Student: The target is the small subunit of a bacterial acetolactate synthase: MTGSANDKITPKGFMALRLTVNNHPGVMSHVCGLFARRAFNVEGILVTPQQGGDTSRIWLVVNADARLGQMIRQVRKLYDVLEVLAFEADESSLERMDECMAGWEQAGPCAEIGA

The starting design is a 63-residue minibinder: QITLEEAARRAAEAFGALEEAIDYSGRRNLTILIKRDRDTGTVKAVVRDRDGNLVERIEIEIQ

Structure prediction before any mutation:
Amino acid sequence: MTGSANDKITPKGFMALRLTVNNHPGVMSHVCGLFARRAFNVEGILVTPQQGGDTSRIWLVVNADARLGQMIRQVRKLYDVLEVLAFEADESSLERMDECMAGWEQAGPCAEIGA
Amino acid sequence: QITLEEAARRAAEAFGALEEAIDYSGRRNLTILIKRDRDTGTVKAVVRDRDGNLVERIEIEIQ
């Protein structure tokens, strides 16, 4: 849907998933197993610790896919996954990840991907 | 740090069968950013500690 010819246009459909998970070995393996089985294209992952140290936040930027709703329901059922939120995302989300990557490589400040 | 190389390697495998990268991030108070370059297929993983220092940077080709 292209309402205007402005730089707000999102030429590719992306979704950003924000997971809150317990910091247990295997939690990421379970999440990845679901995505890999469906051959999802993951464009980027940001993993940050949460205050307190017992949980982490995972941002996954994926291509929009009709199967994503089913995927989210399956991720929510995993034992160590406490919360899953989904946001529409666009090229600016990927650009912010690129900016974070570049800044980290230069040991500079980096804004977290928050949507 | 439970081997930053191991965590980065596991994070890079995450685009195919993601494993264990987050375990080390949460326990070590590290931030991990993994990004695929869609033009080259290269995956970069960058690990930063709570003080903002670059702890590790890995470029990994997937497939």
């Amino acid at each position: 849907m292209t309402g205007s010819a402005n730089d707000k246009i999102t030429p590719k459909g992306f979704m950003a998933l924000r997971l809150t998970v317990n910091n247990h070995p295997g939690v990421m393996s379970h999440v990845c197993g679901l995505f890999a089985r469906r051959a999802f294209n993951v464009e980027g992952i940001l993993v940050t610790p949460q205050q307190g140290g017992d949980t982490s936040r995972i941002w996954l930027v994926v291509n929009a896919d009709a199967r994503l709703g089913q995927m989210i329901r399956q991720v929510r059922k995993l034992y160590d996954v406490l919360e899953v939120l989904a946001f529409e995302a666009d090229e600016s989300s990927l650009e912010r990840m690129d900016e974070c990557m570049a800044g980290w490589e230069q040991a500079g400040p980096c804004a977290e991907i928050g949507a | 740090q439970i081997t930053l190389e191991e965590a980065a390697r596991r994070a890079a495998e995450a685009f195919g069968a993601l494993e264990e990268a987050i375990d080390y991030s949460g326990r070590r108070n590290l931030t991990i950013l993994i990004k695929r370059d869609r033009d080259t297929g290269t995956v970069k993983a960058v690990v930063r500690d709570r003080d903002g220092n670059l702890v590790e940077r890995i470029e990994i080709e997937i497939q």

What is the site like?

Tutor: It includes the target's helical stretch from V27 to A36, a strand from E43 to P49, and a helical face bearing M101, W104 and E105. All structures and binding outcomes here are predicted rather than measured.

Student: The starting design has no reliable placement, so no contacts to go on. Is a variant with binder changes L18→T, L33→P, R36→I and L54→D better, worse or the same?

Tutor: Worse, by prediction, and still unplaced. Proline may disrupt the binder's first strand.

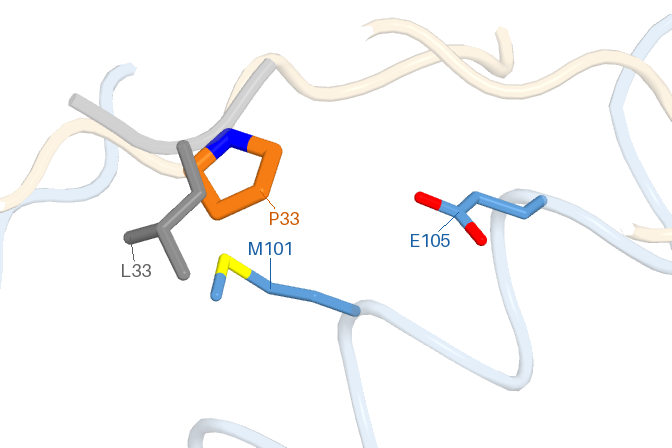
L33→P near target M101 and E105, with the old binder overlaid on the new pose; old side chains are gray, new ones orange and target residues blue. The close-ups each come from a single predicted structure, whose polar contacts are dashed; some don't hold up in repeat predictions, and the text doesn't count them.

Student: Does D23→Q, R36→W and R48→E bind more or less avidly than the start?

Tutor: Less avidly, in the model. No trustworthy pose emerges to explain why.

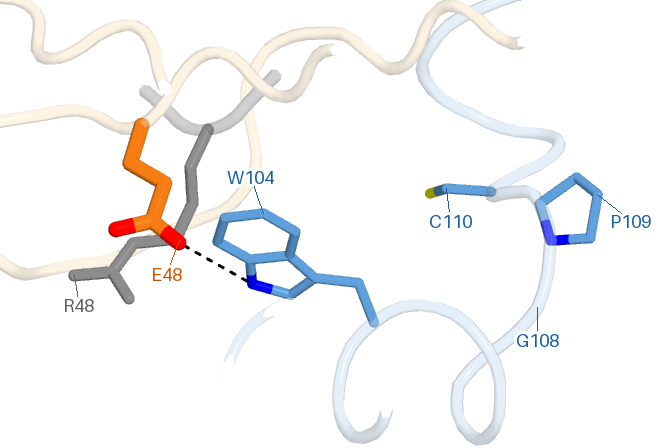
R48→E near target W104, G108, P109 and C110.

Student: How would S25→D, I32→P and G52→L alter the starting design's engagement?

Tutor: They are predicted to weaken it. Placement stays uncertain, and another strand proline may be unhelpful.

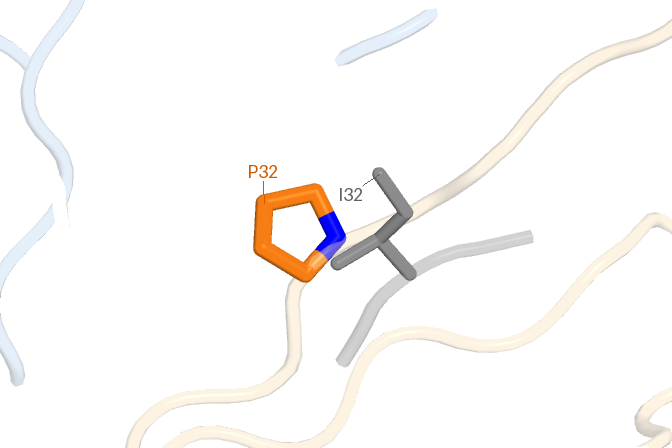
I32→P, with the old binder overlaid on the new pose and no target residue close enough to draw.

Student: What about A12→V and E19→I in the starting helix, with K35→R and V46→L in the strands?

Tutor: Far better, as computed, and this becomes the current lead. V12 meets target C32, A36 and V42, while I19 meets M28 and V47. R35 forms salt bridges with target E43 and D98, hydrogen-bonds to E43's backbone and lies against L94, M97 and M101. Binder L46 covers target M101, W104 and E105. Added nonpolar surface and charge pairing probably help, though no change is isolated.

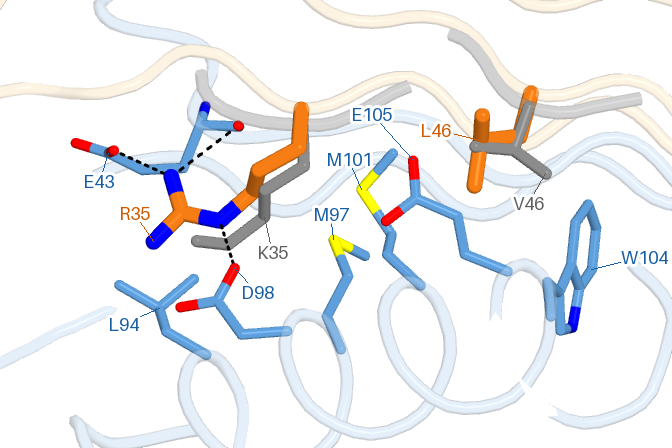
K35→R and V46→L with target E43, L94, M97, D98, M101, W104 and E105.

Student: Next come G16→K, R38→Y and R48→K. G16 grazes target M28, S29 and C32; R38 touches E43 and pairs with E91; R48 rests on W104. More or less avid?

Tutor: Far more avid, by prediction, so all three carry forward. K16 lies across target S29, C32 and G33, plausibly filling space glycine left empty. Y38 gives up the salt bridge but hydrogen-bonds to target E43. K48 keeps W104 and bonds to the target's G108 backbone.

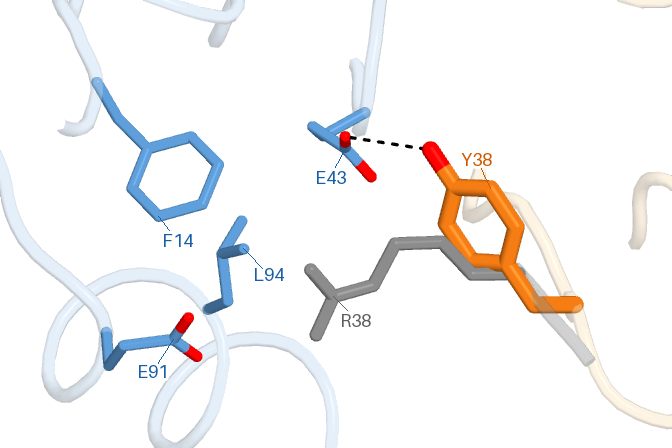
R38→Y with target F14, E43, E91 and L94.

Student: How would R35→Y, L46→M, K48→R and L54→I affect engagement? R35 pairs with target E43 and D98, L46 covers M101, W104 and E105, K48 touches W104 and G108, and L54 skims W104 and E105.

Tutor: They weaken it greatly in the model. Y35 keeps only target M101, M46 and R48 only W104, and I54 just brushes W104. Losing arginine's salt bridges is a likely cost.

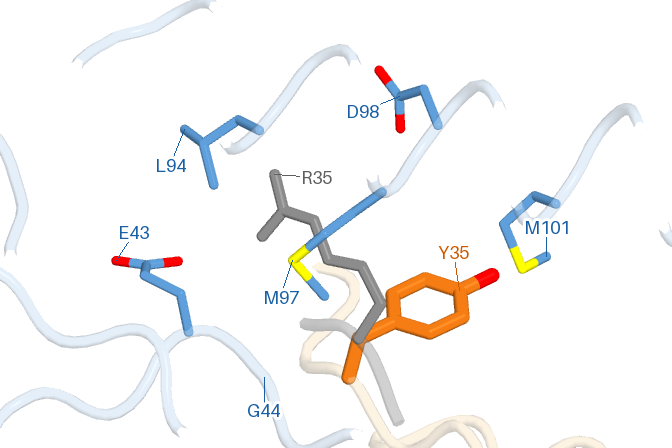
R35→Y with target E43, L94, M97, D98 and M101.

Student: Is R28→V, N29→L and R36→S better or worse? R28 has no lasting contact, N29 brushes target P49 and its surroundings, and R36 bonds backbone to backbone with target E43.

Tutor: Far worse, as predicted, with no dependable pose. Those modest contacts don't explain so large a drop.

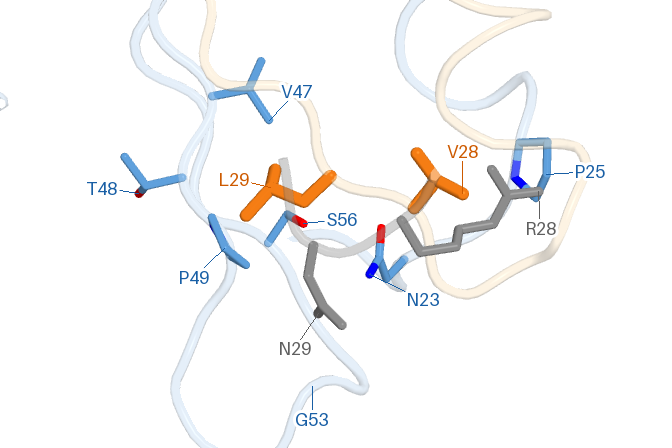
N29→L and R28→V overlaid on the earlier pose, near target N23, P25, V47 and P49.

Student: And avidity with E5→R, L30→I, K48→W and R57→Y? E5 touches target A39, L30 grazes V47 and P49, K48 meets W104 and G108, and R57 pairs with E105.

Tutor: Predicted avidity is far lower, and placement becomes uncertain. Tyrosine cannot keep the salt bridge, and tryptophan may crowd target W104.

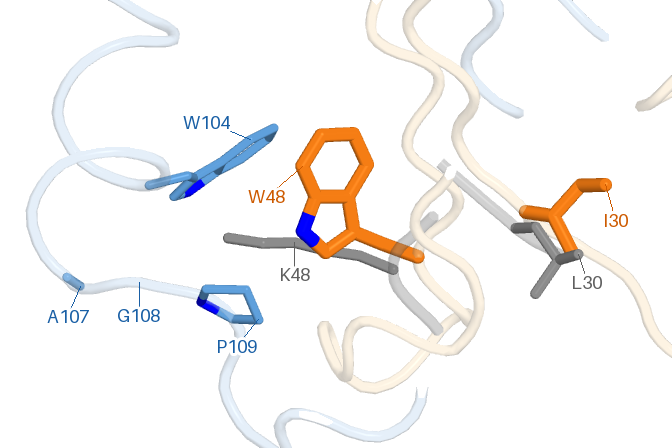
K48→W and L30→I near target W104, A107, G108 and P109.

Student: What do E13→V, Y38→K and K48→V do to engagement? E13 touches target A36, Y38 bonds to E43, and K48 meets W104 and G108.

Tutor: Modelled engagement weakens sharply. V13 loses steady contact, K38 merely skims target E91, and V48 keeps W104 without the G108 bond. Binder R36 gains a salt bridge to E43, apparently too little compensation.

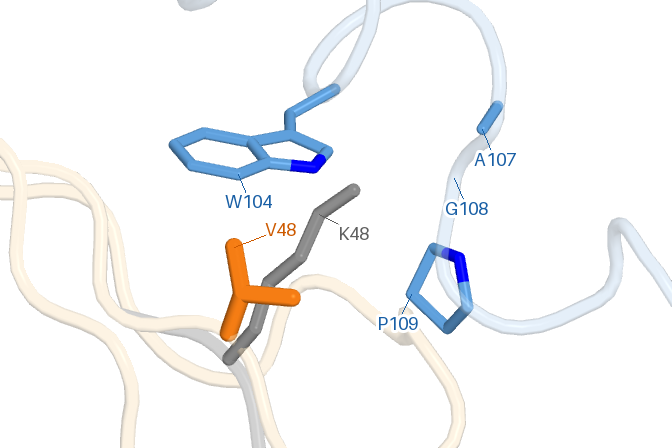
K48→V with target W104, A107, G108 and P109.

Student: How does F15→N, L33→F and K44→E compare? F15 covers target V42 through I45, L33 sits among target L46, C100, M101 and W104, and K44 touches M101 and pairs with E105.

Tutor: Far worse by prediction, without a credible pose. Asparagine removes nonpolar surface, phenylalanine may overfill its space, and glutamate could repel target E105.

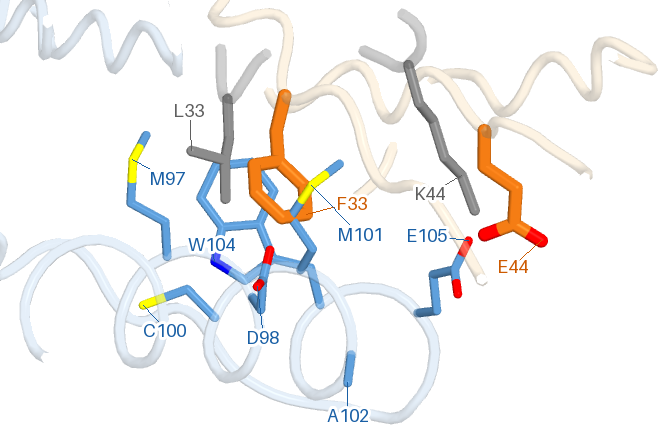
L33→F and K44→E overlaid on the earlier pose, near target C100, M101, W104 and E105.

Student: Is A8→V, R9→M and I34→W more or less avid? A8 touches target A39, R9 touches and bonds to A36, and I34 pairs backbones with I45.

Tutor: Much less avid, as computed. V8 adds target N41, but M9 hardly reaches A36. W34 keeps its backbone bond and covers target V42 through I45, while binder F15 loses V42 and E43. The tryptophan may compete with F15 for that surface.

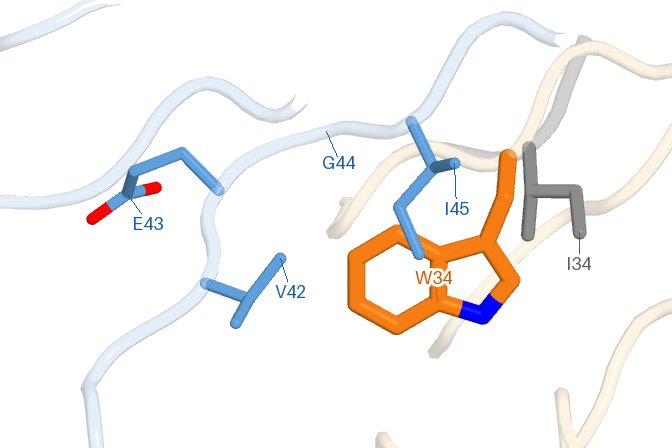
I34→W with target V42, E43, G44 and I45.

Student: How would R36→A, K48→R and R57→V alter engagement? R36 pairs backbones with target E43, K48 meets W104 and G108, and R57 pairs with E105.

Tutor: Predicted engagement is much weaker. A36 keeps the binder's backbone bond and R48 keeps only W104, while V57 loses the salt bridge. Binder F15 and Y38 also lose their hold on target E43. Both losses could matter.

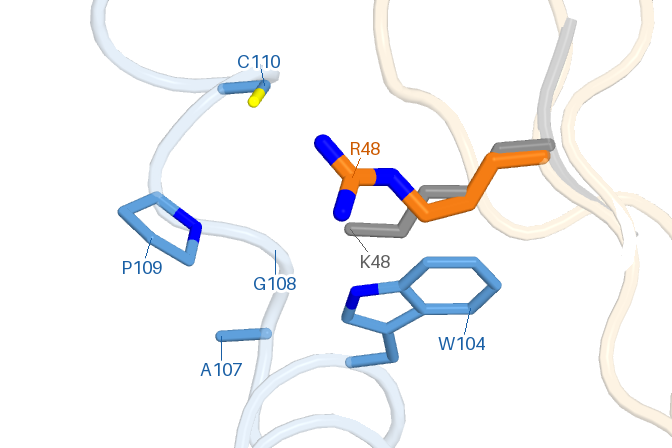
K48→R with target W104, G108, P109 and C110.

Student: Better or worse with E20→D, D23→N and K44→F? E20 touches target S29, D23 bonds to the G26 backbone, and K44 meets M101 and E105.

Tutor: Far worse in the model, with no reliable placement. Removing the charges at binder positions 23 and 44 is a plausible cause.

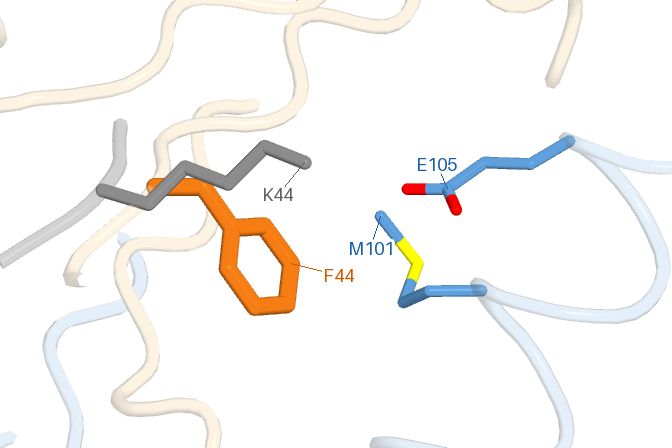
K44→F near target M101 and E105.

Student: What about avidity with D23→E, K44→R and I58→L? D23 bonds to target G26, K44 meets M101 and E105, and I58 has no steady contact.

Tutor: It is predicted to bind more avidly and becomes the current lead. E23 hydrogen-bonds to the backbone of target G26, V27 and M28, and to S29. Its longer acidic side chain probably caps the start of that helix better, though it isn't tested alone. R44 keeps lysine's contacts, and L58 stays off the interface.

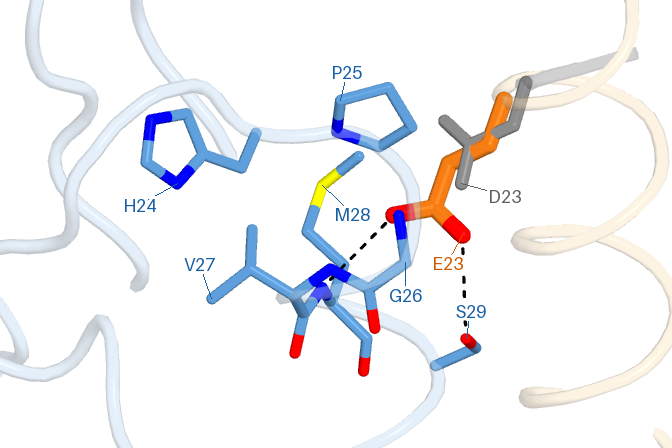
D23→E with target G26, V27, M28 and S29.

Student: How would I19→A, I34→A and K48→R affect engagement? I19 now touches target M28 and S29, I34 pairs backbones with I45, and K48 rests on W104.

Tutor: Predicted engagement is about unchanged, so the current lead stays. Both alanines keep those contacts, and R48 keeps W104 and bonds to target G108. Bulk at 19 and 34 seems dispensable here, unless the changes offset each other.

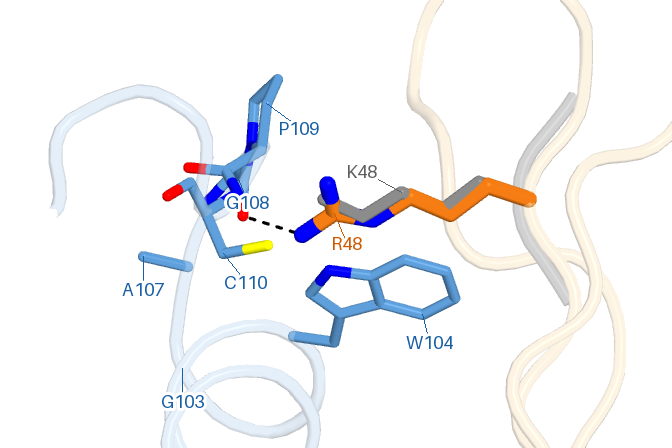
K48→R with target G103, W104, G108 and P109.

Student: Is I32→Y, I34→D and L46→R better or worse? I32 touches target M28 and V47, I32 and I34 pair backbones with V47 and I45, and binder L46 covers M101, W104 and E105.

Tutor: Far worse, as computed, and the pose becomes unreliable. Putting charges and a polar ring at these nonpolar positions probably disturbs packing and strand pairing.

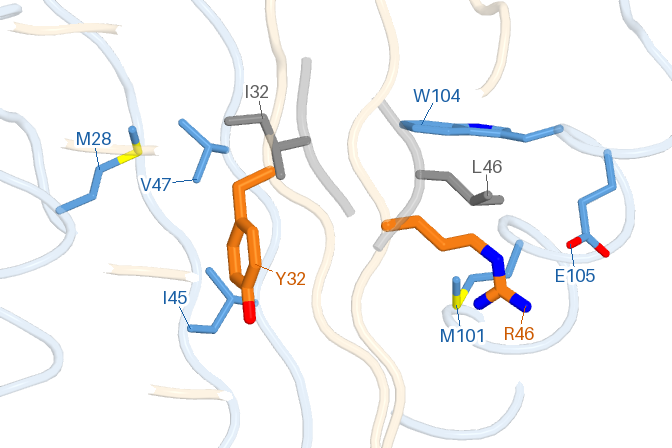
L46→R and I32→Y overlaid on the earlier pose, near target M28, V47, M101 and W104.

Student: And avidity with R9→V, E23→L and R44→F? R9 touches target A36, E23 bonds to G26 through S29, and R44 meets M101 and E105.

Tutor: Far lower by prediction, with no convincing pose. Leucine's side chain cannot accept hydrogen bonds, and phenylalanine cannot form the salt bridge.

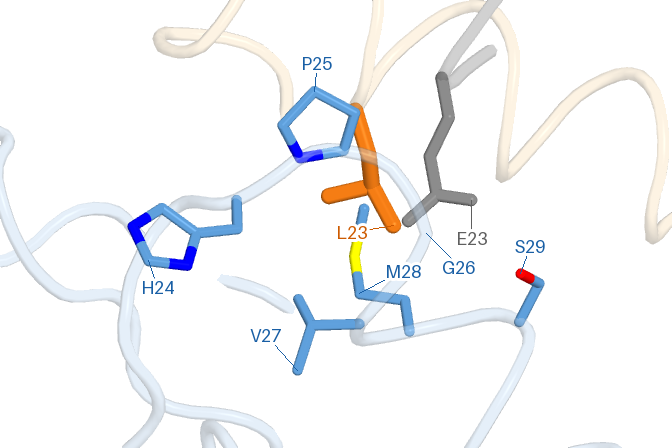
E23→L overlaid on the earlier pose, near target G26, V27, M28 and S29.

Student: Which design is best overall?

Tutor: The lead that gained D23→E, K44→R and I58→L, which is predicted to bind far better than the start and has a confident interface: QITLEEAARRAVEAFKALIEAIEYSGRRNLTILIRRDYDTGTVRALVKDRDGNLVERLEIEIQ

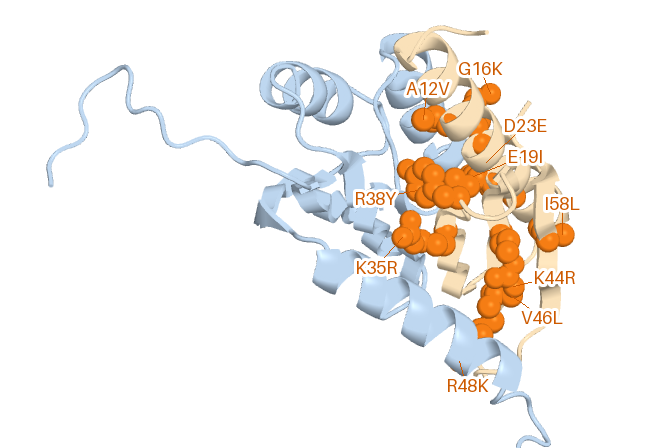
The final complex, target pale blue and binder pale orange, with side chains that differ from the start as orange spheres.

Student: So what does this target want?

Tutor: The predictions favor a binder strand whose positions 32, 34 and 36 pair backbones with target V47, I45 and E43. Nonpolar V12 and F15 cover the target's helix and strand, with K16 alongside, while binder L33 and L46 cover M101 and W104. Around these, they favor glutamate at 23 for the target's helix start, arginine at 35 for E43 and D98, tyrosine at 38 for E43, and positive side chains at 44 and 57 for E105. Lysine or arginine can serve at 48.

Because changes come in groups, individual roles remain inferences. With that caution, the predictions disfavor strand prolines, bulky or charged residues at 34, charge at 46, and loss of the charges at 23, 35, 44 and 57.